# Side-chain replacements in a minibinder for a Micrococcaceae glyoxalase

The starting design is a 66-residue minibinder that lays two helices against a glyoxalase from Micrococcaceae.

Target sequence: MPSGEPYESAPAETEFGLGLHHVQLALPLGGEDACREFYVGVLGLTEVQKPLVLAARGGLWVRADNLEIHLGVEEDFRPQKKAHPGILVANIDALSHRLEAHGHALEWDANFPGMRRFYVWDNNGNRLEFLSPQARN

Starting design: GPMTLREELRQAYKEYKAVLKRALDEYRRKHGAGPEQELEDARIGARLYAEHEERAREIYRRHAAR

Structure prediction before any mutation:
């Protein structure tokens, strides 16, 4: 077994101090409750109030842990086939069981060395990737 | 025949946008432009979108009963 992990190497810091604030996804007209069922009801994120000046745009913002997702209304919404967020999860087995218990099909993938991961689609068809470092045995 | 779910939701959204435009124009006509008008625009928008969401729920319920 290798003693180190390439993804655990300290990355170079930029002079700008970059960090990820949120991921922007889209939802179709009338799709807010489908998002709430998935992101709040199943994933356990908290819906937070958008700034009032943005309320007329519709959509919702959800937040938990170090993850924030903004879901915006798109009149001609079509889910992307390739573009998606990759989300680290500490207890991937608990998440996978909960998703399946709520009727979501998972696509497990073994092609990322050192990681356990699966893809799942939210209630509007956005693809998400959930992944966790593989435990050594 | 009857409208599909997608067609009803699109129509409801068009109606929401028209109601919103009318409400914002009416407020400005009565009270003028300025910081108070911008704040009230945001409040009107929040209220009208909440009503639009409830209408979307009614549309979903009607289609689920078919």
């Amino acid at each position: 077994m290798p003693s180190g992990e390439p993804y655990e190497s300290a990355p170079a810091e930029t002079e700008f101090g970059l960090g990820l604030h949120h991921v922007q996804l889209a939802l179709p007209l009338g799709g807010e409750d489908a998002c709430r069922e998935f992101y709040v009801g199943v994933l356990g994120l908290t819906e937070v109030q958008k700034p009032l000046v943005l309320a007329a745009r519709g959509g919702l913002w959800v937040r938990a842990d170090n993850l924030e997702i903004h879901l915006g209304v798109e009149e001609d919404f079509r889910p992307q086939k390739k573009a998606h967020p990759g989300i680290l999860v500490a207890n991937i087995d608990a998440l996978s069981h909960r998703l399946e218990a709520h009727g979501h099909a998972l696509e497990w993938d073994a092609n990322f060395p050192g990681m356990r991961r699966f893809y799942v689609w939210d209630n509007n068809g956005n693809r998400l990737e959930f992944l966790s470092p593989q435990a050594r045995n | 025949g009857p409208m599909t779910l997608r067609e009803e939701l699109r129509q409801a959204y068009k109606e929401y946008k028209a109601v919103l435009k009318r409400a914002l124009d009416e407020y400005r006509r009565k009270h003028g432009a300025g910081p108070e008008q911008e704040l009230e625009d945001a409040r009107i928008g929040a209220r009208l979108y909440a009503e639009h969401e409830e209408r979307a729920r009614e549309i979903y319920r009607r289609h689920a009963a078919r």

On the binder's first helix, Tyr13 rests against target Leu29 and Glu75, Tyr16 hydrogen-bonds to the backbone of target Ala56, and Lys17 forms a salt bridge with target Glu75. The second helix runs from Ala42, against target Leu52 and Val53, past Tyr49, hydrogen-bonded to target Glu32, to Tyr60 at target Gly30. Along the way, binder Glu53 and Arg57 pair with target Arg36 and Asp33, respectively.

All structures and effects here come from computation, with none measured by experiment. Each step changes the parent, meaning the best design so far, and is judged against it.

## 1. Positions 20 and 60

What follows from changing binder Leu20 to Ala and Tyr60 to Glu?

The pair is predicted to be damaging. Tyr60 lies against target Gly30 and hydrogen-bonds to its backbone, whereas Glu60 only grazes it. Ala20 loses leucine's faint contact with target Ala56. Binder Arg10 gains a salt bridge to target Asp76, apparently too little to compensate. Neither replacement can be blamed alone, and the starting design remains the parent.

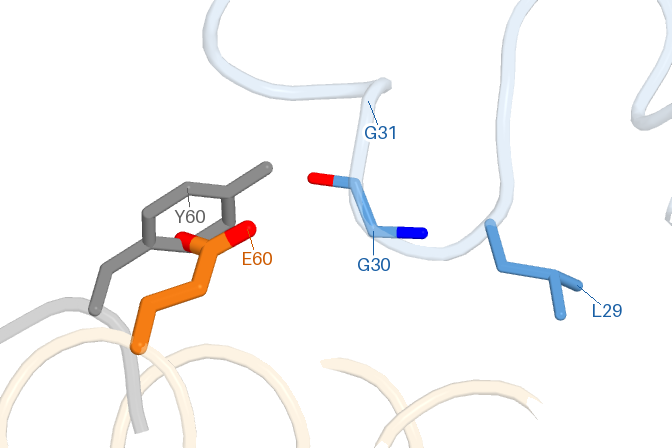
Tyr60 to Glu beside target Leu29, Gly30 and Gly31, with the old side chain gray, the new one orange and the target's residues blue. Dashes in these pictures mark polar contacts in a single prediction; the text counts only contacts that most of the models share.

## 2. Positions 41 and 43

How does the binder fare with Asp41 to Glu and Arg43 to Leu?

Together they are predicted to be advantageous, and both are carried forward. On the second helix, Leu43 settles against target Leu52, which arginine only brushes, while neither acid at position 41 keeps a steady target contact. Pairing two leucines is chemically sensible, but this step cannot divide the credit.

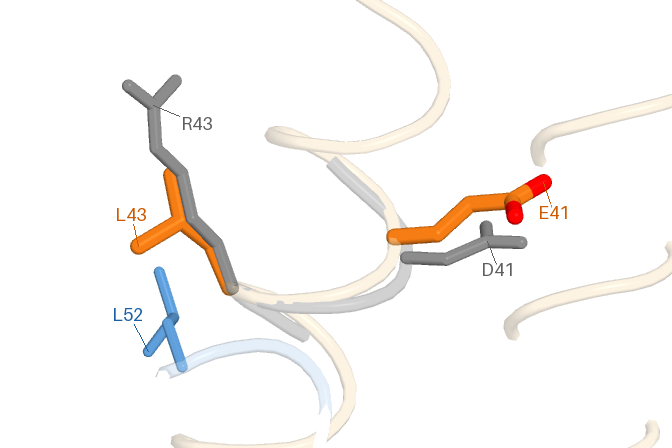
Arg43 to Leu and Asp41 to Glu, shown with target Leu52.

## 3. Position 39

What is the effect of binder Leu39 to Glu, on the second helix?

This replacement is predicted to be advantageous and joins the parent. Both side chains make only marginal contact with target Leu52, so the contacts do not explain the gain.

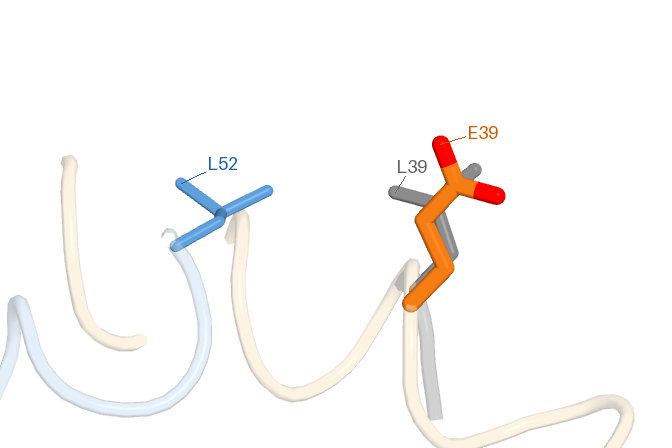
Leu39 to Glu near target Leu52.

## 4. Position 57

What happens with binder Arg57 to His?

The change is predicted to be severely damaging and is dropped. Arginine forms a salt bridge with target Asp33, despite the like charge of target Arg36 nearby. With histidine, no reliable binding arrangement emerges. A shorter, mostly uncharged side chain probably cannot sustain that pairing.

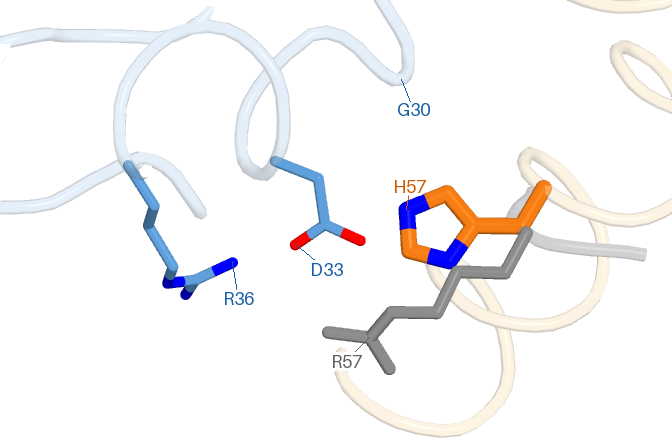
Arg57 to His with target Gly30, Asp33 and Arg36.

## 5. Position 13

What does binder Tyr13 to Trp do on the first helix?

It is predicted to be tolerated, with no clear gain or loss. Tryptophan keeps tyrosine's packing against target Leu29 and Glu75 and also reaches target Val73. The site seems to have room for the larger ring without rewarding it, and Tyr13 stays.

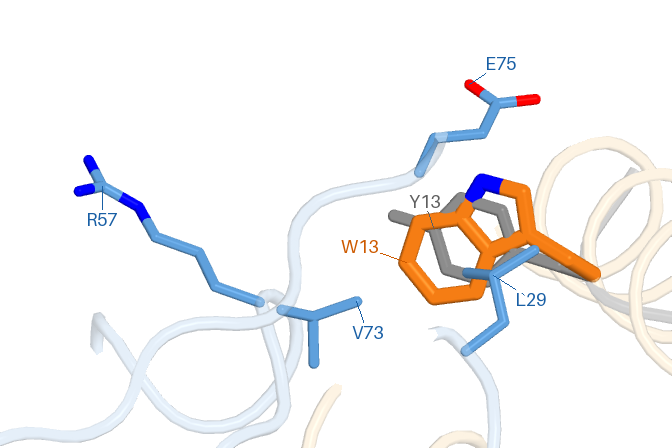
Tyr13 to Trp among target Leu29, Arg57, Val73 and Glu75.

## 6. Position 60

How does binder Tyr60 to Asn compare with the parent?

Asparagine is predicted to be advantageous and is carried forward. It gives up the ring's packing on target Gly30 but keeps the backbone hydrogen bond. Meanwhile, binder Leu9 comes to rest against target Leu29 and Gly30, and binder Arg57 against target Asp33. A compact hydrogen-bond donor may let both helices sit closer. Glutamate, tried in step 1, normally has no side-chain hydrogen to donate.

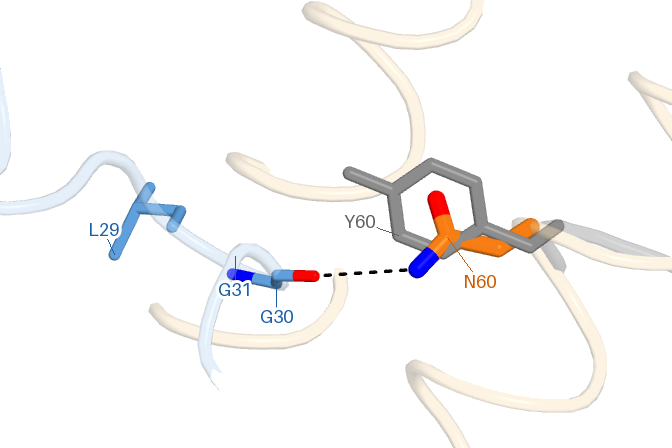
Tyr60 to Asn beside target Leu29, Gly30 and Gly31.

## 7. Positions 10 and 57

What comes of combining binder Arg10 to Thr with Arg57 to His?

The combination is predicted to be highly damaging, so the parent stands. Thr10 loses the salt bridge to target Asp76 and merely skims target Leu29. His57 manages a hydrogen bond to target Asp33, but lacks arginine's salt bridge and packing. Histidine alone was costly in step 4, so the share owed to Thr10 is unknown.

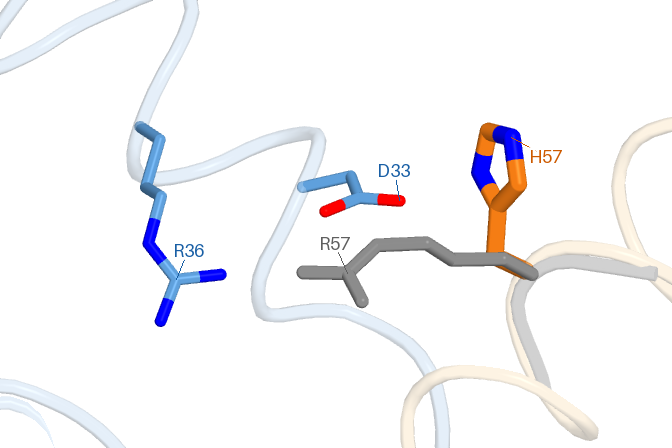
Arg57 to His with target Asp33 and Arg36.

## 8. Positions 49 and 57

What results from binder Tyr49 to Phe together with Arg57 to Lys?

These replacements are predicted to be strongly damaging, and neither is kept. Without the hydroxyl, Phe49 still lies against target Ala56 and Gly58, but loses the hydrogen bond to target Glu32 and the packing on target Glu32 and Arg57. Lys57 retains a positive charge yet hardly reaches target Asp33. Binder Glu53 also stops packing against target Glu32. Two conservative changes thus loosen the hold on neighboring acids, though their separate costs are unclear.

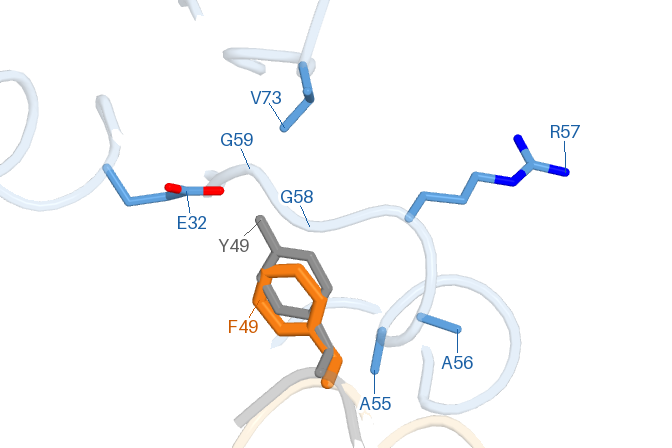
Tyr49 to Phe with target Glu32, Ala56, Arg57 and Gly58.

## 9. Position 46

How does the interface respond to binder Ala46 to Ile?

Isoleucine is predicted to be very damaging, and alanine stays. The new side chain presses against target Leu52 and Ala55, which alanine only grazes. Elsewhere, however, binder Ala42 loses its packing on target Val53, Tyr49 on target Ala56, and Arg57 on target Asp33. The added bulk probably props the second helix away from the surface.

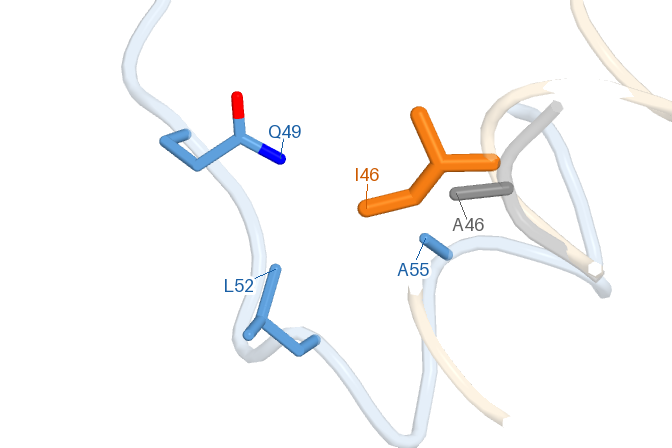
Ala46 to Ile near target Gln49, Leu52 and Ala55.

## 10. Position 57

What is the outcome of binder Arg57 to Tyr?

This substitution is predicted to be severely damaging and is discarded. Tyrosine makes scant contact with target Asp33, where arginine both packs and forms a salt bridge. Taken with histidine and lysine, this suggests that arginine's reach and broad, charged tip matter more than avoiding repulsion from target Arg36.

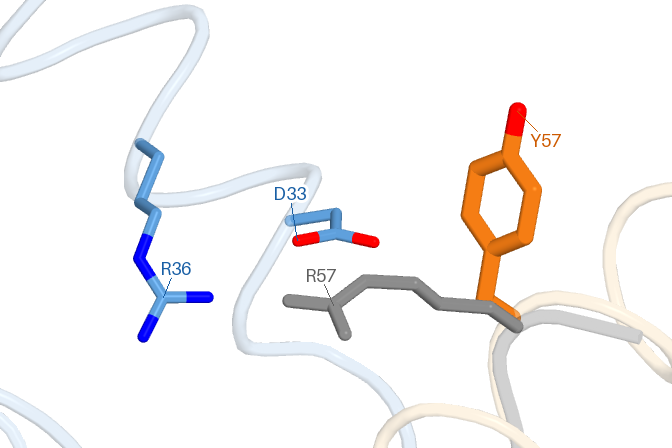
Arg57 to Tyr with target Asp33 and Arg36.

## 11. Position 13

What follows from binder Tyr13 to Leu?

Leucine is predicted to be highly damaging here, so tyrosine remains. Leu13 still meets target Glu75 but loses target Leu29. Since tryptophan keeps both contacts and is tolerated, spanning these two loop residues appears to take a broad aromatic side chain.

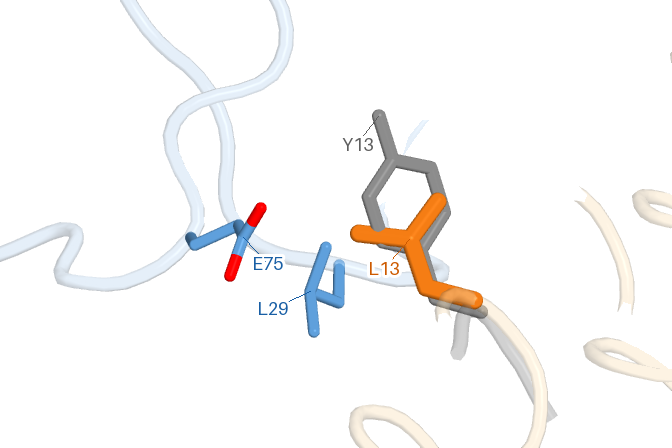
Tyr13 to Leu with target Leu29 and Glu75.

## 12. Position 9

What does binder Leu9 to Val do on the first helix?

The replacement is predicted to be damaging and is not adopted. Leucine covers target Leu29 and Gly30, while valine holds only Leu29. Being one carbon shorter, it probably leaves a gap over the glycine.

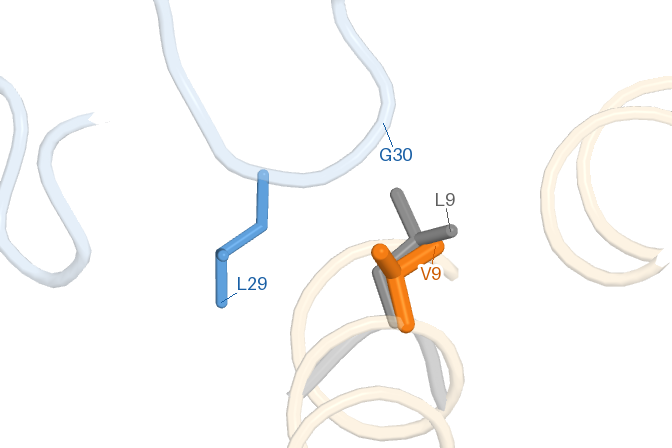
Leu9 to Val against target Leu29 and Gly30.

## 13. Position 56

How does the design fare with binder Ala56 to Gln, on the second helix?

Glutamine is predicted to be tolerated, performing much like the parent, which keeps alanine. Gln56 packs against target Gly30 and hydrogen-bonds to its backbone, where alanine makes only light contact. Binder Asn60 already bonds to that residue in the parent, so another partner may add little.

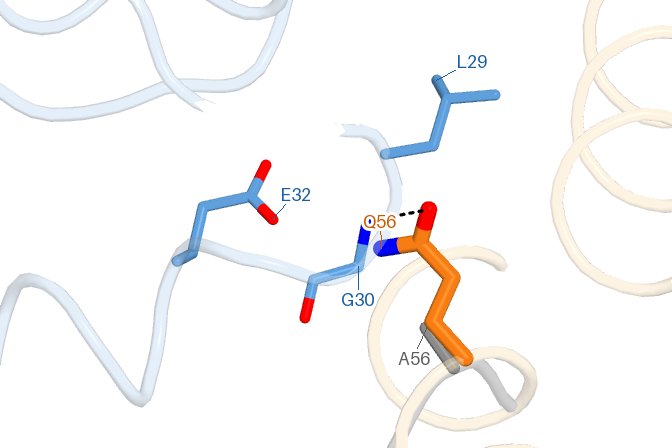
Ala56 to Gln near target Leu29, Gly30 and Glu32.

## 14. Positions 45 and 49

What happens with binder Gly45 to Trp and Tyr49 to Ser?

The two together are predicted to be severely damaging and are dropped. No dependable binding arrangement is found, so new contacts cannot be assigned. In the parent, Gly45 just brushes target Ala56, while Tyr49 hydrogen-bonds to target Glu32 and lies across target Ala56, Arg57 and Gly58. Tryptophan may crowd the surface and serine may leave a hollow, and either could be responsible.

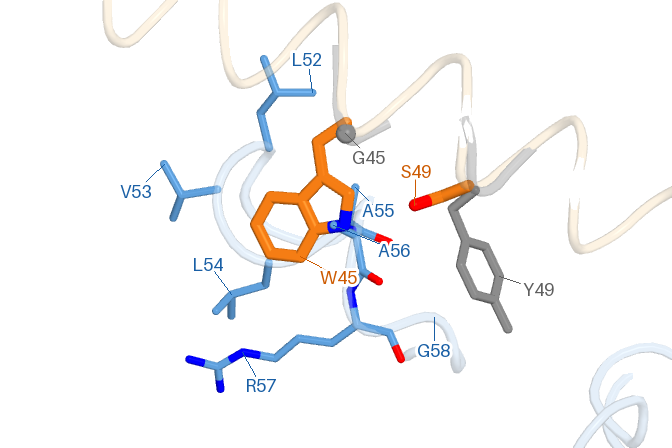
Gly45 to Trp and Tyr49 to Ser, laid onto the parent's pose beside target Leu52 through Gly58.

## 15. Position 9

What is the effect of binder Leu9 to Phe?

Phenylalanine is predicted to be damaging, leaving Leu9 in place. The ring keeps both contacts with target Leu29 and Gly30, but binder Asn60 loses its hydrogen bond to the Gly30 backbone. The bulk may disturb that neighboring bond. With valine apparently too short, leucine seems the best fit of the three.

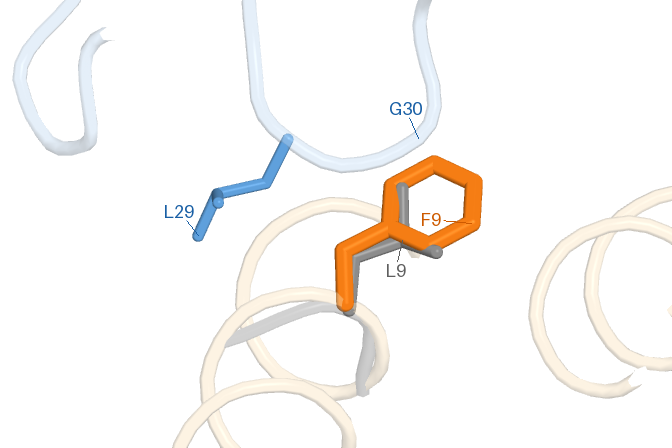
Leu9 to Phe against target Leu29 and Gly30.

## 16. Position 43

What results from binder Leu43 to Arg?

The return to arginine is predicted to be tolerated, with little difference, and the parent keeps leucine. Arginine now also packs against target Leu52, presumably through its hydrocarbon stem. Leucine is therefore dispensable in this background, a caution against crediting it with the gain in step 2.

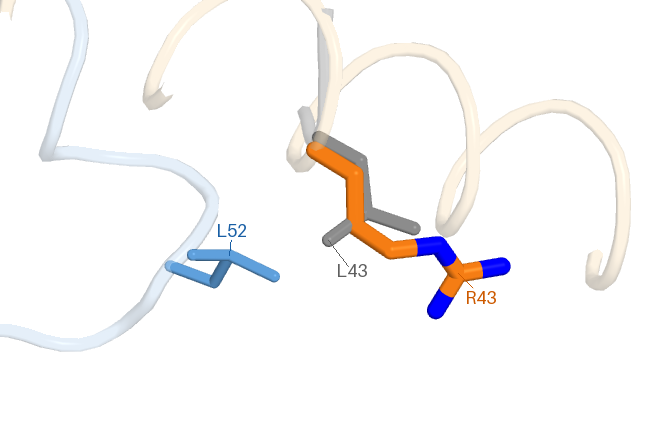
Leu43 to Arg beside target Leu52.

## 17. Position 43

How does binder Leu43 to Val compare?

Valine is predicted to be tolerated, essentially matching the parent, which is retained. It makes only glancing contact with target Leu52, so close packing from this position appears optional.

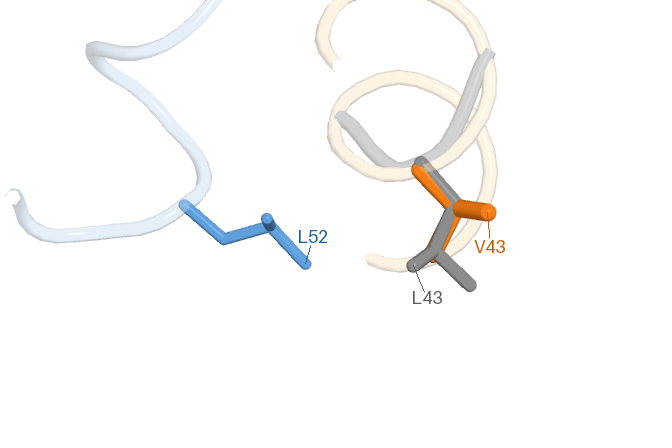
Leu43 to Val beside target Leu52.

## The best design and what the target favors

The best design comes from step 6 and carries Leu39 to Glu, Asp41 to Glu, Arg43 to Leu and Tyr60 to Asn. It is predicted to be far better than the start, with a confidently modelled interface.

Final design: GPMTLREELRQAYKEYKAVLKRALDEYRRKHGAGPEQEEEEALIGARLYAEHEERAREINRRHAAR

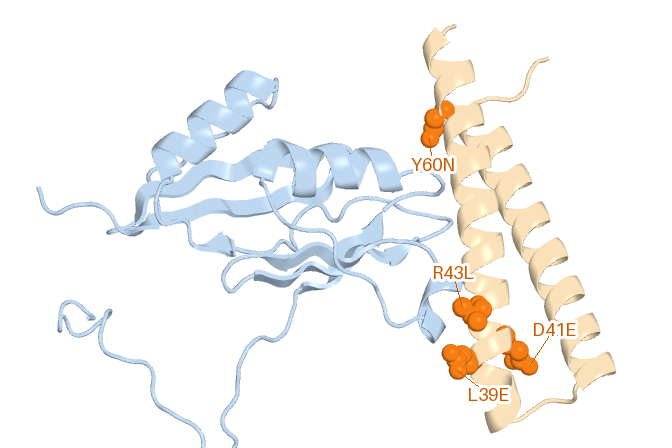
The whole final complex, with the target pale blue, the binder pale orange and the side chains that differ from the start as orange spheres.

The predictions favor arginine at binder position 57 to engage target Asp33, and a large aromatic residue at 13 to span target Leu29 and Glu75. Around target Gly30 they favor leucine at 9 and a compact hydrogen-bond donor, asparagine, at 60. Tyr49 at target Glu32 and Arg10 at target Asp76 look worth keeping, though both were changed only alongside other residues. Binder Tyr16, Lys17, Ala42 and Glu53 also contribute contacts but were never varied.

Position 43 accepts leucine, arginine or valine, position 56 accepts alanine or glutamine, and glutamate is preferred to leucine at 39 for reasons the contacts leave open. The predictions disfavor giving up Arg57, shrinking position 13, moving to a smaller or larger residue at 9, and adding bulk at 46 or possibly 45, where the second helix seems to need to lie close to the target.